Designing a nanobody against a Clostridioides difficile diguanylate cyclase domain

The starting design is a 114-residue nanobody aimed at a diguanylate cyclase domain-containing protein from Clostridioides difficile. All structures and binding effects here are computational estimates that only experiments could confirm.

Target sequence: DIVIGEYIVLIEIDNLKMIKVYEGHNVVDKILCYFVSLLNKELINSTSIIRLGGDEFIVIFSSDVDKNYVYSQLEALRENFLKVFSKYKYLSFSYGVDTVKRNLKLTIVELDKKMYKNKKKFDKNDY

Starting nanobody: DVQLQESGGGLVQAGGSLRLSCAASGSTFNIAIRGWWRQAPGKEREFVARIMVSGSIKLADSVKGRFTISIDSAENTLALQMNRLKPEDTAVYYCFALAPRLYWGQGTQVTVSS

Modelled complex:
Amino acid sequence: DIVIGEYIVLIEIDNLKMIKVYEGHNVVDKILCYFVSLLNKELINSTSIIRLGGDEFIVIFSSDVDKNYVYSQLEALRENFLKVFSKYKYLSFSYGVDTVKRNLKLTIVELDKKMYKNKKKFDKNDY
Amino acid sequence: DVQLQESGGGLVQAGGSLRLSCAASGSTFNIAIRGWWRQAPGKEREFVARIMVSGSIKLADSVKGRFTISIDSAENTLALQMNRLKPEDTAVYYCFALAPRLYWGQGTQVTVSS
Repeated sequence: DIVIGEYIVLIEIDNLKMIKVYEGHNVVDKILCYFVSLLNKELINSTSIIRLGGDEFIVIFSSDVDKNYVYSQLEALRENFLKVFSKYKYLSFSYGVDTVKRNLKLTIVELDKKMYKNKKKFDKNDY
Repeated sequence: DVQLQESGGGLVQAGGSLRLSCAASGSTFNIAIRGWWRQAPGKEREFVARIMVSGSIKLADSVKGRFTISIDSAENTLALQMNRLKPEDTAVYYCFALAPRLYWGQGTQVTVSS
């Protein structure tokens, strides 16, 4: 369940379509399985993980932590993900972070905008 | 709570079309994301399509160009228009909604004969 006041994260794995074309479905399935395992293993204060589609996820973090901690967890996760799949240079994920508000519709709209912004930043520069 | 009910499934010949519907009832005003997954016999559930309240749409590569996802706001109904159906599209189709938890329908069978 999603609780008002918790942090909500929208995640999209980047460039998975390109990998599917060149490497096939089996490689894509392995990447997705490993990503799910990283989400469960590495996000210590997450309260739930929801898979929306093939490459999209929602992660909820407890309100007991601050927003900077959530960002640090996500960047550490990205670093581990990139390290494991370093063979695929453009493979990454993008994310947006917000707090869950009473109006979930508005929360999701803003979250999607933030995720897209993160995606554009990563595509141009790997920081 | 949200209740989801799929309809519109059935038997159709390859190349044909079907339109699935998913009616939402209960506390529906806060549904932020809706979509479809499917499950063929002996296989894992497979993503088909989702639509966000922002208007953002994603479709699985296997159905892109053939399937269209939409919301009929007048009837608060999620639709999946399925064209140029293939035997590989045979599955139970499940709708889902996020509001604020994830809700699932009971599924509707689509069978595509060659």

Residues are numbered sequentially along each chain, without an antibody numbering scheme. The nanobody's CDR1 lies along the target helix bearing Leu104, Lys105 and Ile108. CDR2 spans that helix and an acidic patch formed by the target's Glu12, Asp55 and Glu56, while CDR3 reaches the target's N-terminus and Ile50. The framework residues Trp37 and Phe47 rest against the target loop containing Leu52 and Gly53.

Each round mutates the nanobody and is compared with the parent sequence, meaning the best design so far.

Round 1. Problem: What happens with Asn30→Glu/Arg50→Lys, in CDR1 and CDR2? Solution: The pair is computed to be strongly unfavorable, and the parent sequence stays. In the parent, Asn30 hydrogen-bonds to the backbone of the target's Arg102 and Leu104, and Arg50 forms a salt bridge with the target's Glu56. Glutamate lacks asparagine's hydrogen-bond donor, and lysine has less reach than arginine. Either could matter, but the mutant has no reliable docked model to examine.

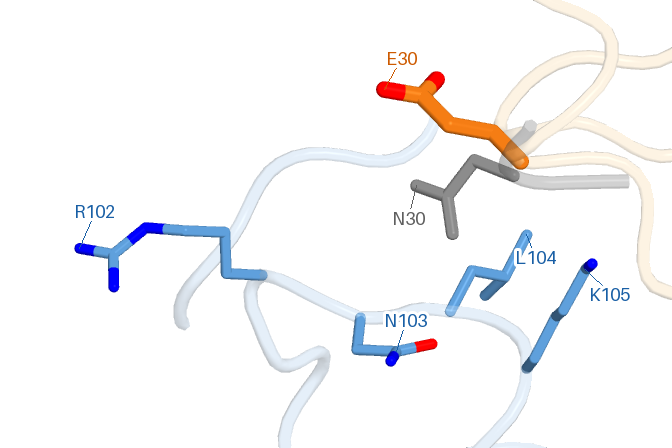
Asn30→Glu beside target Arg102, Asn103, Leu104 and Lys105, with the old side chain gray, the new one orange and target residues blue. Only one of the repeated predictions is pictured each time, with dashes for its possible hydrogen bonds; the text follows the consensus of the predictions, so the two can differ.

Round 2. Problem: How does Met52→Arg/Lys58→Tyr, both in CDR2, fare? Solution: It comes out far behind in the prediction and is dropped. Met52 originally packs against the target's Leu10, Ile108 and Asp112, while Lys58 forms salt bridges with the acidic patch. The mutations put a charge on a partly hydrophobic surface and remove one from a place that seems to suit it. No convincing complex emerges, and this round cannot divide the blame.

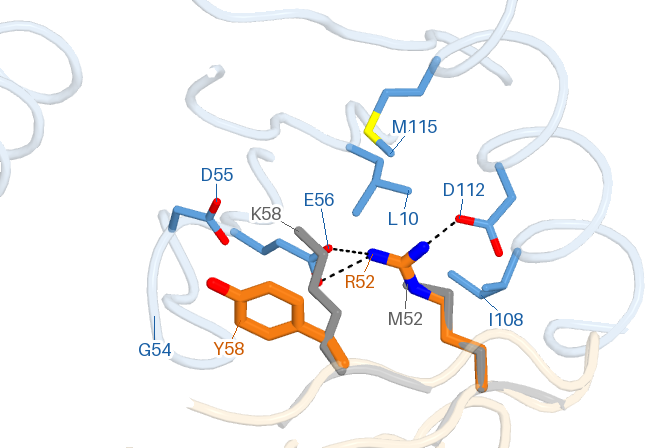
Met52→Arg/Lys58→Tyr with target Leu10, Asp55, Glu56, Ile108 and Asp112.

Round 3. Problem: What does Asn30→Ile do in CDR1? Solution: It is expected to hurt badly, so Asn30 stays. Isoleucine could in principle pack against the target's Leu104, as asparagine does, but its side chain cannot hydrogen-bond to the backbone there. The binding pose becomes uncertain, suggesting that those bonds help position the loop.

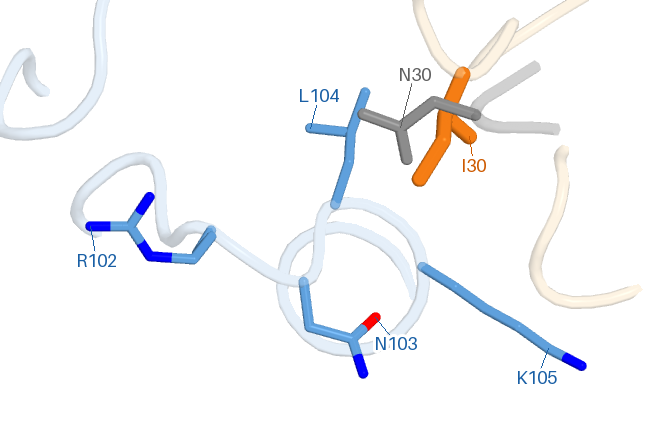
Asn30→Ile next to target Arg102 through Lys105.

Round 4. Problem: What about Phe29→Glu/Ile33→Met, both in CDR1? Solution: The prediction puts this pair far behind, and it is set aside. Phe29 hydrogen-bonds through its backbone to the target's Lys105, and Ile33 packs against the target's Leu52 and Ile108. Glutamate may unsettle the loop, or flexible methionine may fit less snugly than branched isoleucine. Without a dependable pose, both explanations remain guesses.

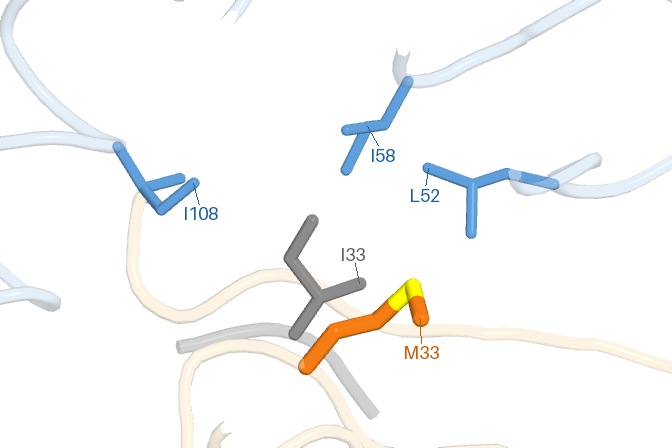
Ile33→Met among target Leu52, Ile58 and Ile108.

Round 5. Problem: How does Arg50→Lys in CDR2 fare alongside Ala99→Leu in CDR3? Solution: A large penalty is computed, and the parent sequence stands. Lysine keeps the charge that Arg50 offers the target's Glu56, but with different geometry. Ala99 only grazes the target's Leu104, and leucine adds considerable bulk there. Both designs containing Lys50 lack a clear docking arrangement, which casts suspicion on it without isolating it.

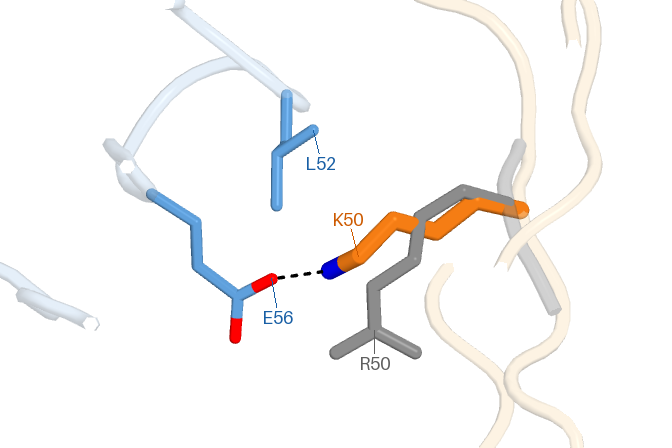
Arg50→Lys near target Leu52 and Glu56.

Round 6. Problem: What does Lys58→Tyr do by itself? Solution: It is computed to be highly unfavorable and is discarded. Neutral tyrosine cannot replace lysine's salt bridges with the target's Glu12, Asp55 and Glu56, and the model finds no trustworthy pose. This mutation alone could account for round 2, leaving the effect of Arg52 in the nanobody unknown.

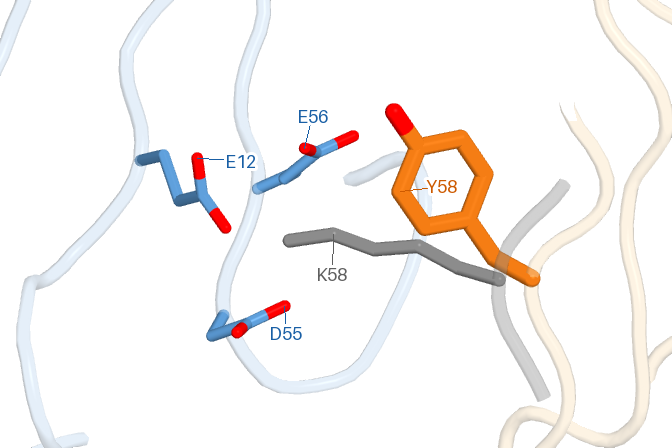
Lys58→Tyr facing target Glu12, Asp55 and Glu56.

Round 7. Problem: How does CDR3 respond to Phe96→Val/Leu98→Ile? Solution: The pair is expected to hurt severely and is not kept. Phe96 lightly touches the target's Leu52, whereas valine makes no consistent contact. Leu98 packs on the target's Ile2, but isoleucine only brushes Ile50, Leu52 and Leu104. The nanobody's Ile33 and Trp37 also lose their hold on target Leu52, and its Met52 leaves target Asp112. Together, these β-branched replacements seem to loosen the wider interface.

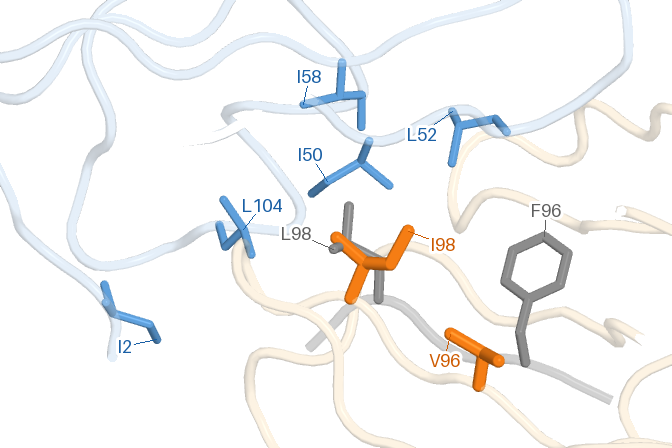
Phe96→Val/Leu98→Ile with target Ile2, Ile50, Leu52, Ile58 and Leu104.

Round 8. Problem: What is the effect of Ala99→Ser in CDR3? Solution: It comes out about level in the prediction, so the parent sequence is retained. Serine skims the target's Leu104 just as alanine does, and its hydroxyl gains no partner on the target. The nanobody's Leu102 stops packing on target Ile50, with little apparent cost.

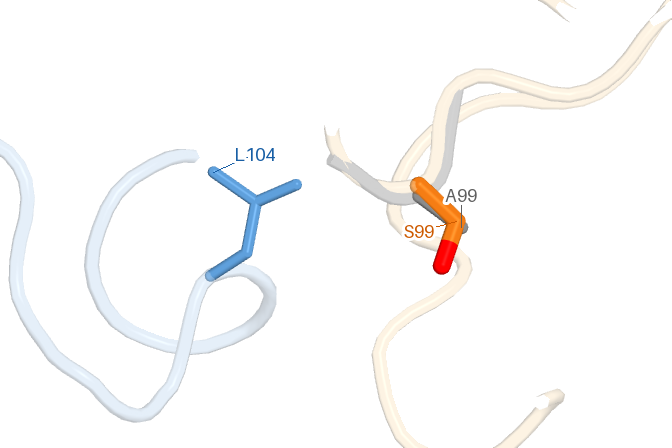
Ala99→Ser beside target Leu104.

Round 9. Problem: What is the effect of Pro100→Gly in CDR3? Solution: It is computed to be favorable, and the mutant becomes the parent sequence. Proline makes only glancing contact with the target's Ile2 and Leu104, while glycine forms a backbone-to-backbone hydrogen bond with Ile2. Removing the proline ring frees a backbone NH and relaxes the loop, which plausibly allows a closer fit.

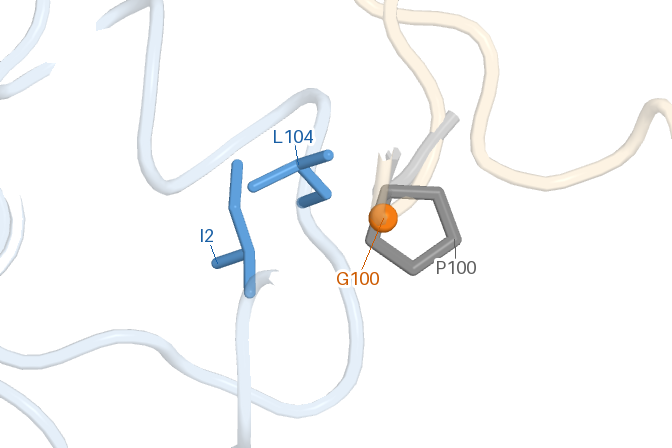
Pro100→Gly near target Ile2 and Leu104.

Round 10. Problem: How does Asn30→Ser fare in CDR1? Solution: It comes out behind in the prediction, and asparagine remains. The hydrogen bonds to the backbone of target Arg102 and Leu104 disappear, as does the packing on Leu104, leaving a faint contact with Lys105. Serine is polar but probably too short. Alongside the other replacements here, this points to a need for both the reach and the chemistry of asparagine's amide.

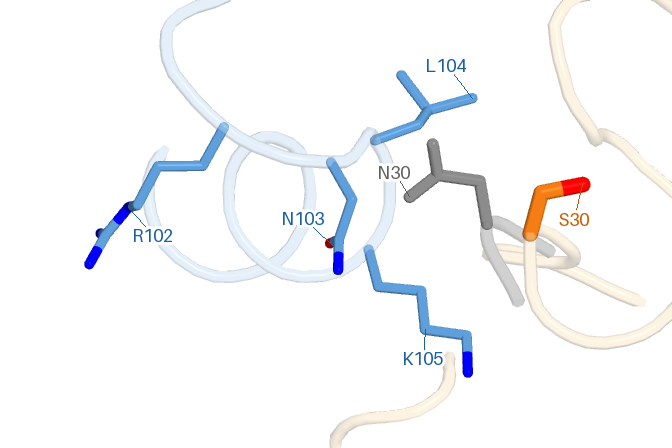
Asn30→Ser alongside target Arg102 through Lys105.

Round 11. Problem: What follows from Ile33→Val/Met52→Ser, in CDR1 and CDR2? Solution: The pair is computed to be very unfavorable and goes no further. Valine keeps only a light touch on the target's Leu52 and Ile108, while serine gives up methionine's packing on target Leu10 and hardly reaches Asp112. The nanobody's Lys58 also loses its salt bridge to target Glu56. New contacts, from nanobody Asn30 to target Asn103 and nanobody Ser54 to target Asp112, do not compensate. Shrinking both side chains probably leaves the interface underpacked.

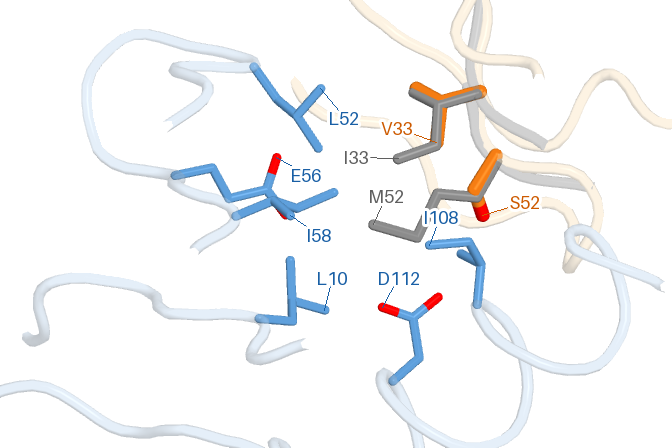
Ile33→Val/Met52→Ser with target Leu10, Leu52, Glu56, Ile108 and Asp112.

Round 12. Problem: What happens with Phe29→Tyr/Lys58→Leu, in CDR1 and CDR2? Solution: A large loss is predicted, so neither mutation is kept. Tyr29 preserves the backbone hydrogen bond to the target's Lys105. Leu58 still packs against the target's Glu56, but all of lysine's salt bridges vanish. Given round 6, the missing charge is the likelier cause, although Tyr29 is not tested alone.

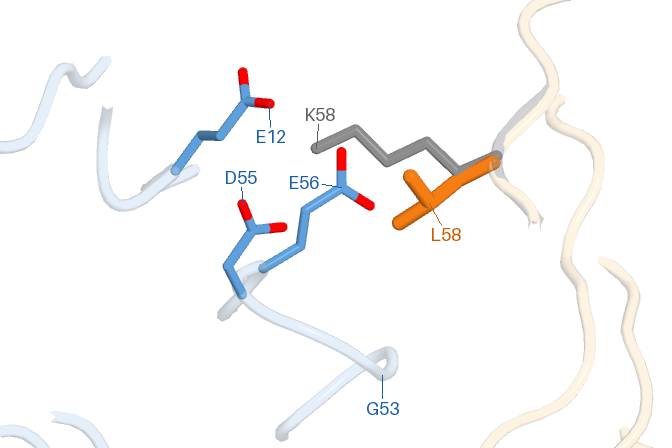
Lys58→Leu opposite target Glu12, Asp55 and Glu56.

Round 13. Problem: How does CDR3 respond to Leu98→Phe/Gly100→Leu? Solution: The pair is expected to help and forms the new parent sequence. Where Leu98 packs on the target's Ile2, phenylalanine settles among Ile8, Ile50, Ile58, Leu104 and Ile108. Leu100 trades glycine's backbone hydrogen bond for packing on target Leu104, and the nanobody's Arg101 stops packing on target Asp1. Better coverage of this hydrophobic surface appears to outweigh the losses, with the credit belonging to the pair.

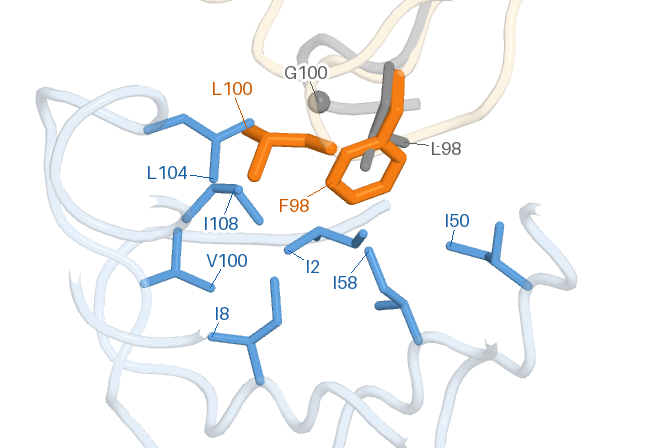
Leu98→Phe/Gly100→Leu among target Ile2, Ile8, Ile50, Ile58, Leu104 and Ile108.

Round 14. Problem: What about Ser56→Thr/Phe98→Ile, in CDR2 and CDR3? Solution: The prediction places it behind the parent sequence, which stays. Thr56 turns a marginal contact with the target's Asp112 into a hydrogen bond, and nanobody Leu100 gains packing on target Ile4. Ile98, however, only skims the hydrophobic patch that phenylalanine fills. The nanobody's Trp37, Met52 and Leu102 also lose contacts with target Leu52, Asp112 and Ile50, respectively. The resemblance to round 7 suggests that isoleucine fits poorly here, though it is never tested alone.

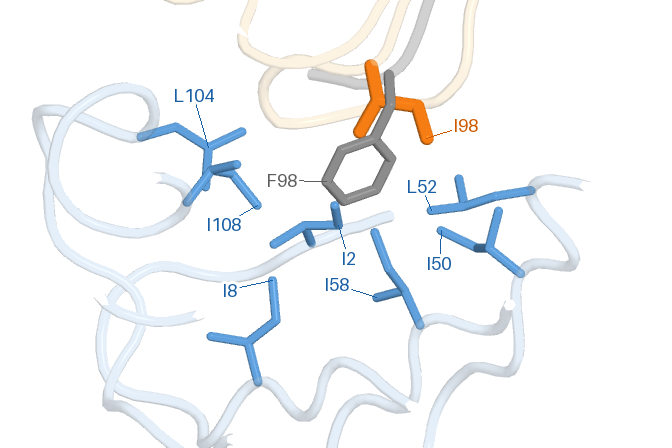
Phe98→Ile with target Ile8, Ile50, Leu52, Ile58, Leu104 and Ile108.

Round 15. Problem: What does Leu102→Tyr do in CDR3? Solution: It is expected to hurt, and leucine is retained. Tyrosine keeps the packing on target Ile50 and adds a hydrogen bond to the backbone of target Arg51. Meanwhile, the nanobody's Trp37 loses its bond to the backbone of neighboring target Leu52. The larger ring may shift the fit, gaining its new bond at the expense of a more useful one.

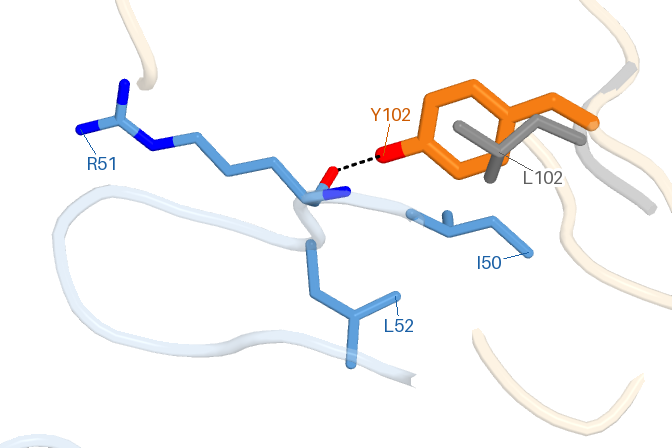
Leu102→Tyr beside target Ile50, Arg51 and Leu52.

Round 16. Problem: What does Ser54→Val do in CDR2? Solution: It comes out ahead in the prediction and is carried forward. Serine scarcely reaches the target's Val109, whereas valine packs against both Val109 and Lys105, so a small nonpolar group seems to suit this helix face. Elsewhere, the nanobody's Asn30 gains packing on target Ile2 and its Met52 on target Ile108, while its Phe98 exchanges target Leu104 for Leu52.

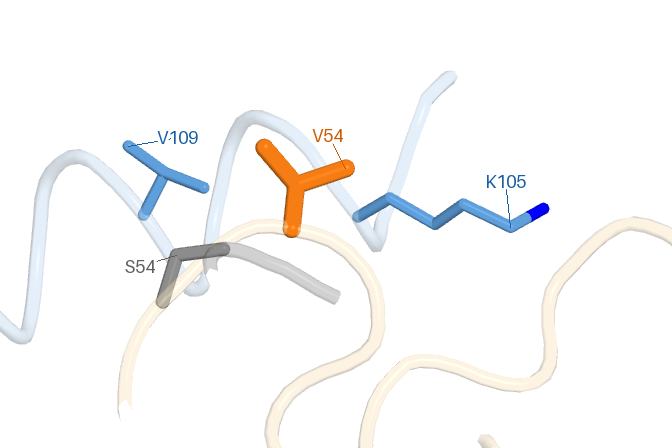
Ser54→Val next to target Lys105 and Val109.

The best design overall comes from round 16 and differs from the start by Ser54→Val/Leu98→Phe/Pro100→Leu. It is predicted to be far better than the starting nanobody, with a confidently modelled interface.

Final nanobody: DVQLQESGGGLVQAGGSLRLSCAASGSTFNIAIRGWWRQAPGKEREFVARIMVVGSIKLADSVKGRFTISIDSAENTLALQMNRLKPEDTAVYYCFAFALRLYWGQGTQVTVSS

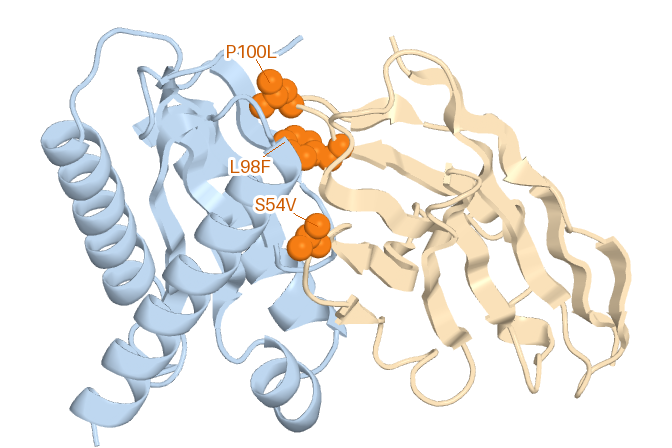
The final complex, with the target pale blue, the nanobody pale orange and side chains that differ from the start shown as orange spheres.

For this target, the predictions favor specific polar anchors around a well-filled hydrophobic center. The best-supported anchors are the nanobody's Asn30, bonded to the backbone of target Arg102 and Leu104, and its Lys58, facing target Glu12, Asp55 and Glu56. Its Arg50 salt bridge to target Glu56 and Trp37 bond to the target Leu52 backbone also look worth preserving, on less direct evidence.

For packing, the predictions favor a small hydrophobic residue at nanobody position 54, against target Lys105 and Val109. They also favor Phe98 paired with Leu100 in CDR3, the ring covering target Ile50, Leu52 and Ile58 and the leucine meeting target Ile2, Val100 and Leu104. The nanobody's Ile33 and Met52 complete the packing around target Ile108.

The changes to avoid in the nanobody, by these predictions, are replacing the amide at 30, removing the positive charge at 58, shrinking 33 and 52 together, returning to proline at 100, placing tyrosine at 102 and, more tentatively, using isoleucine at 98.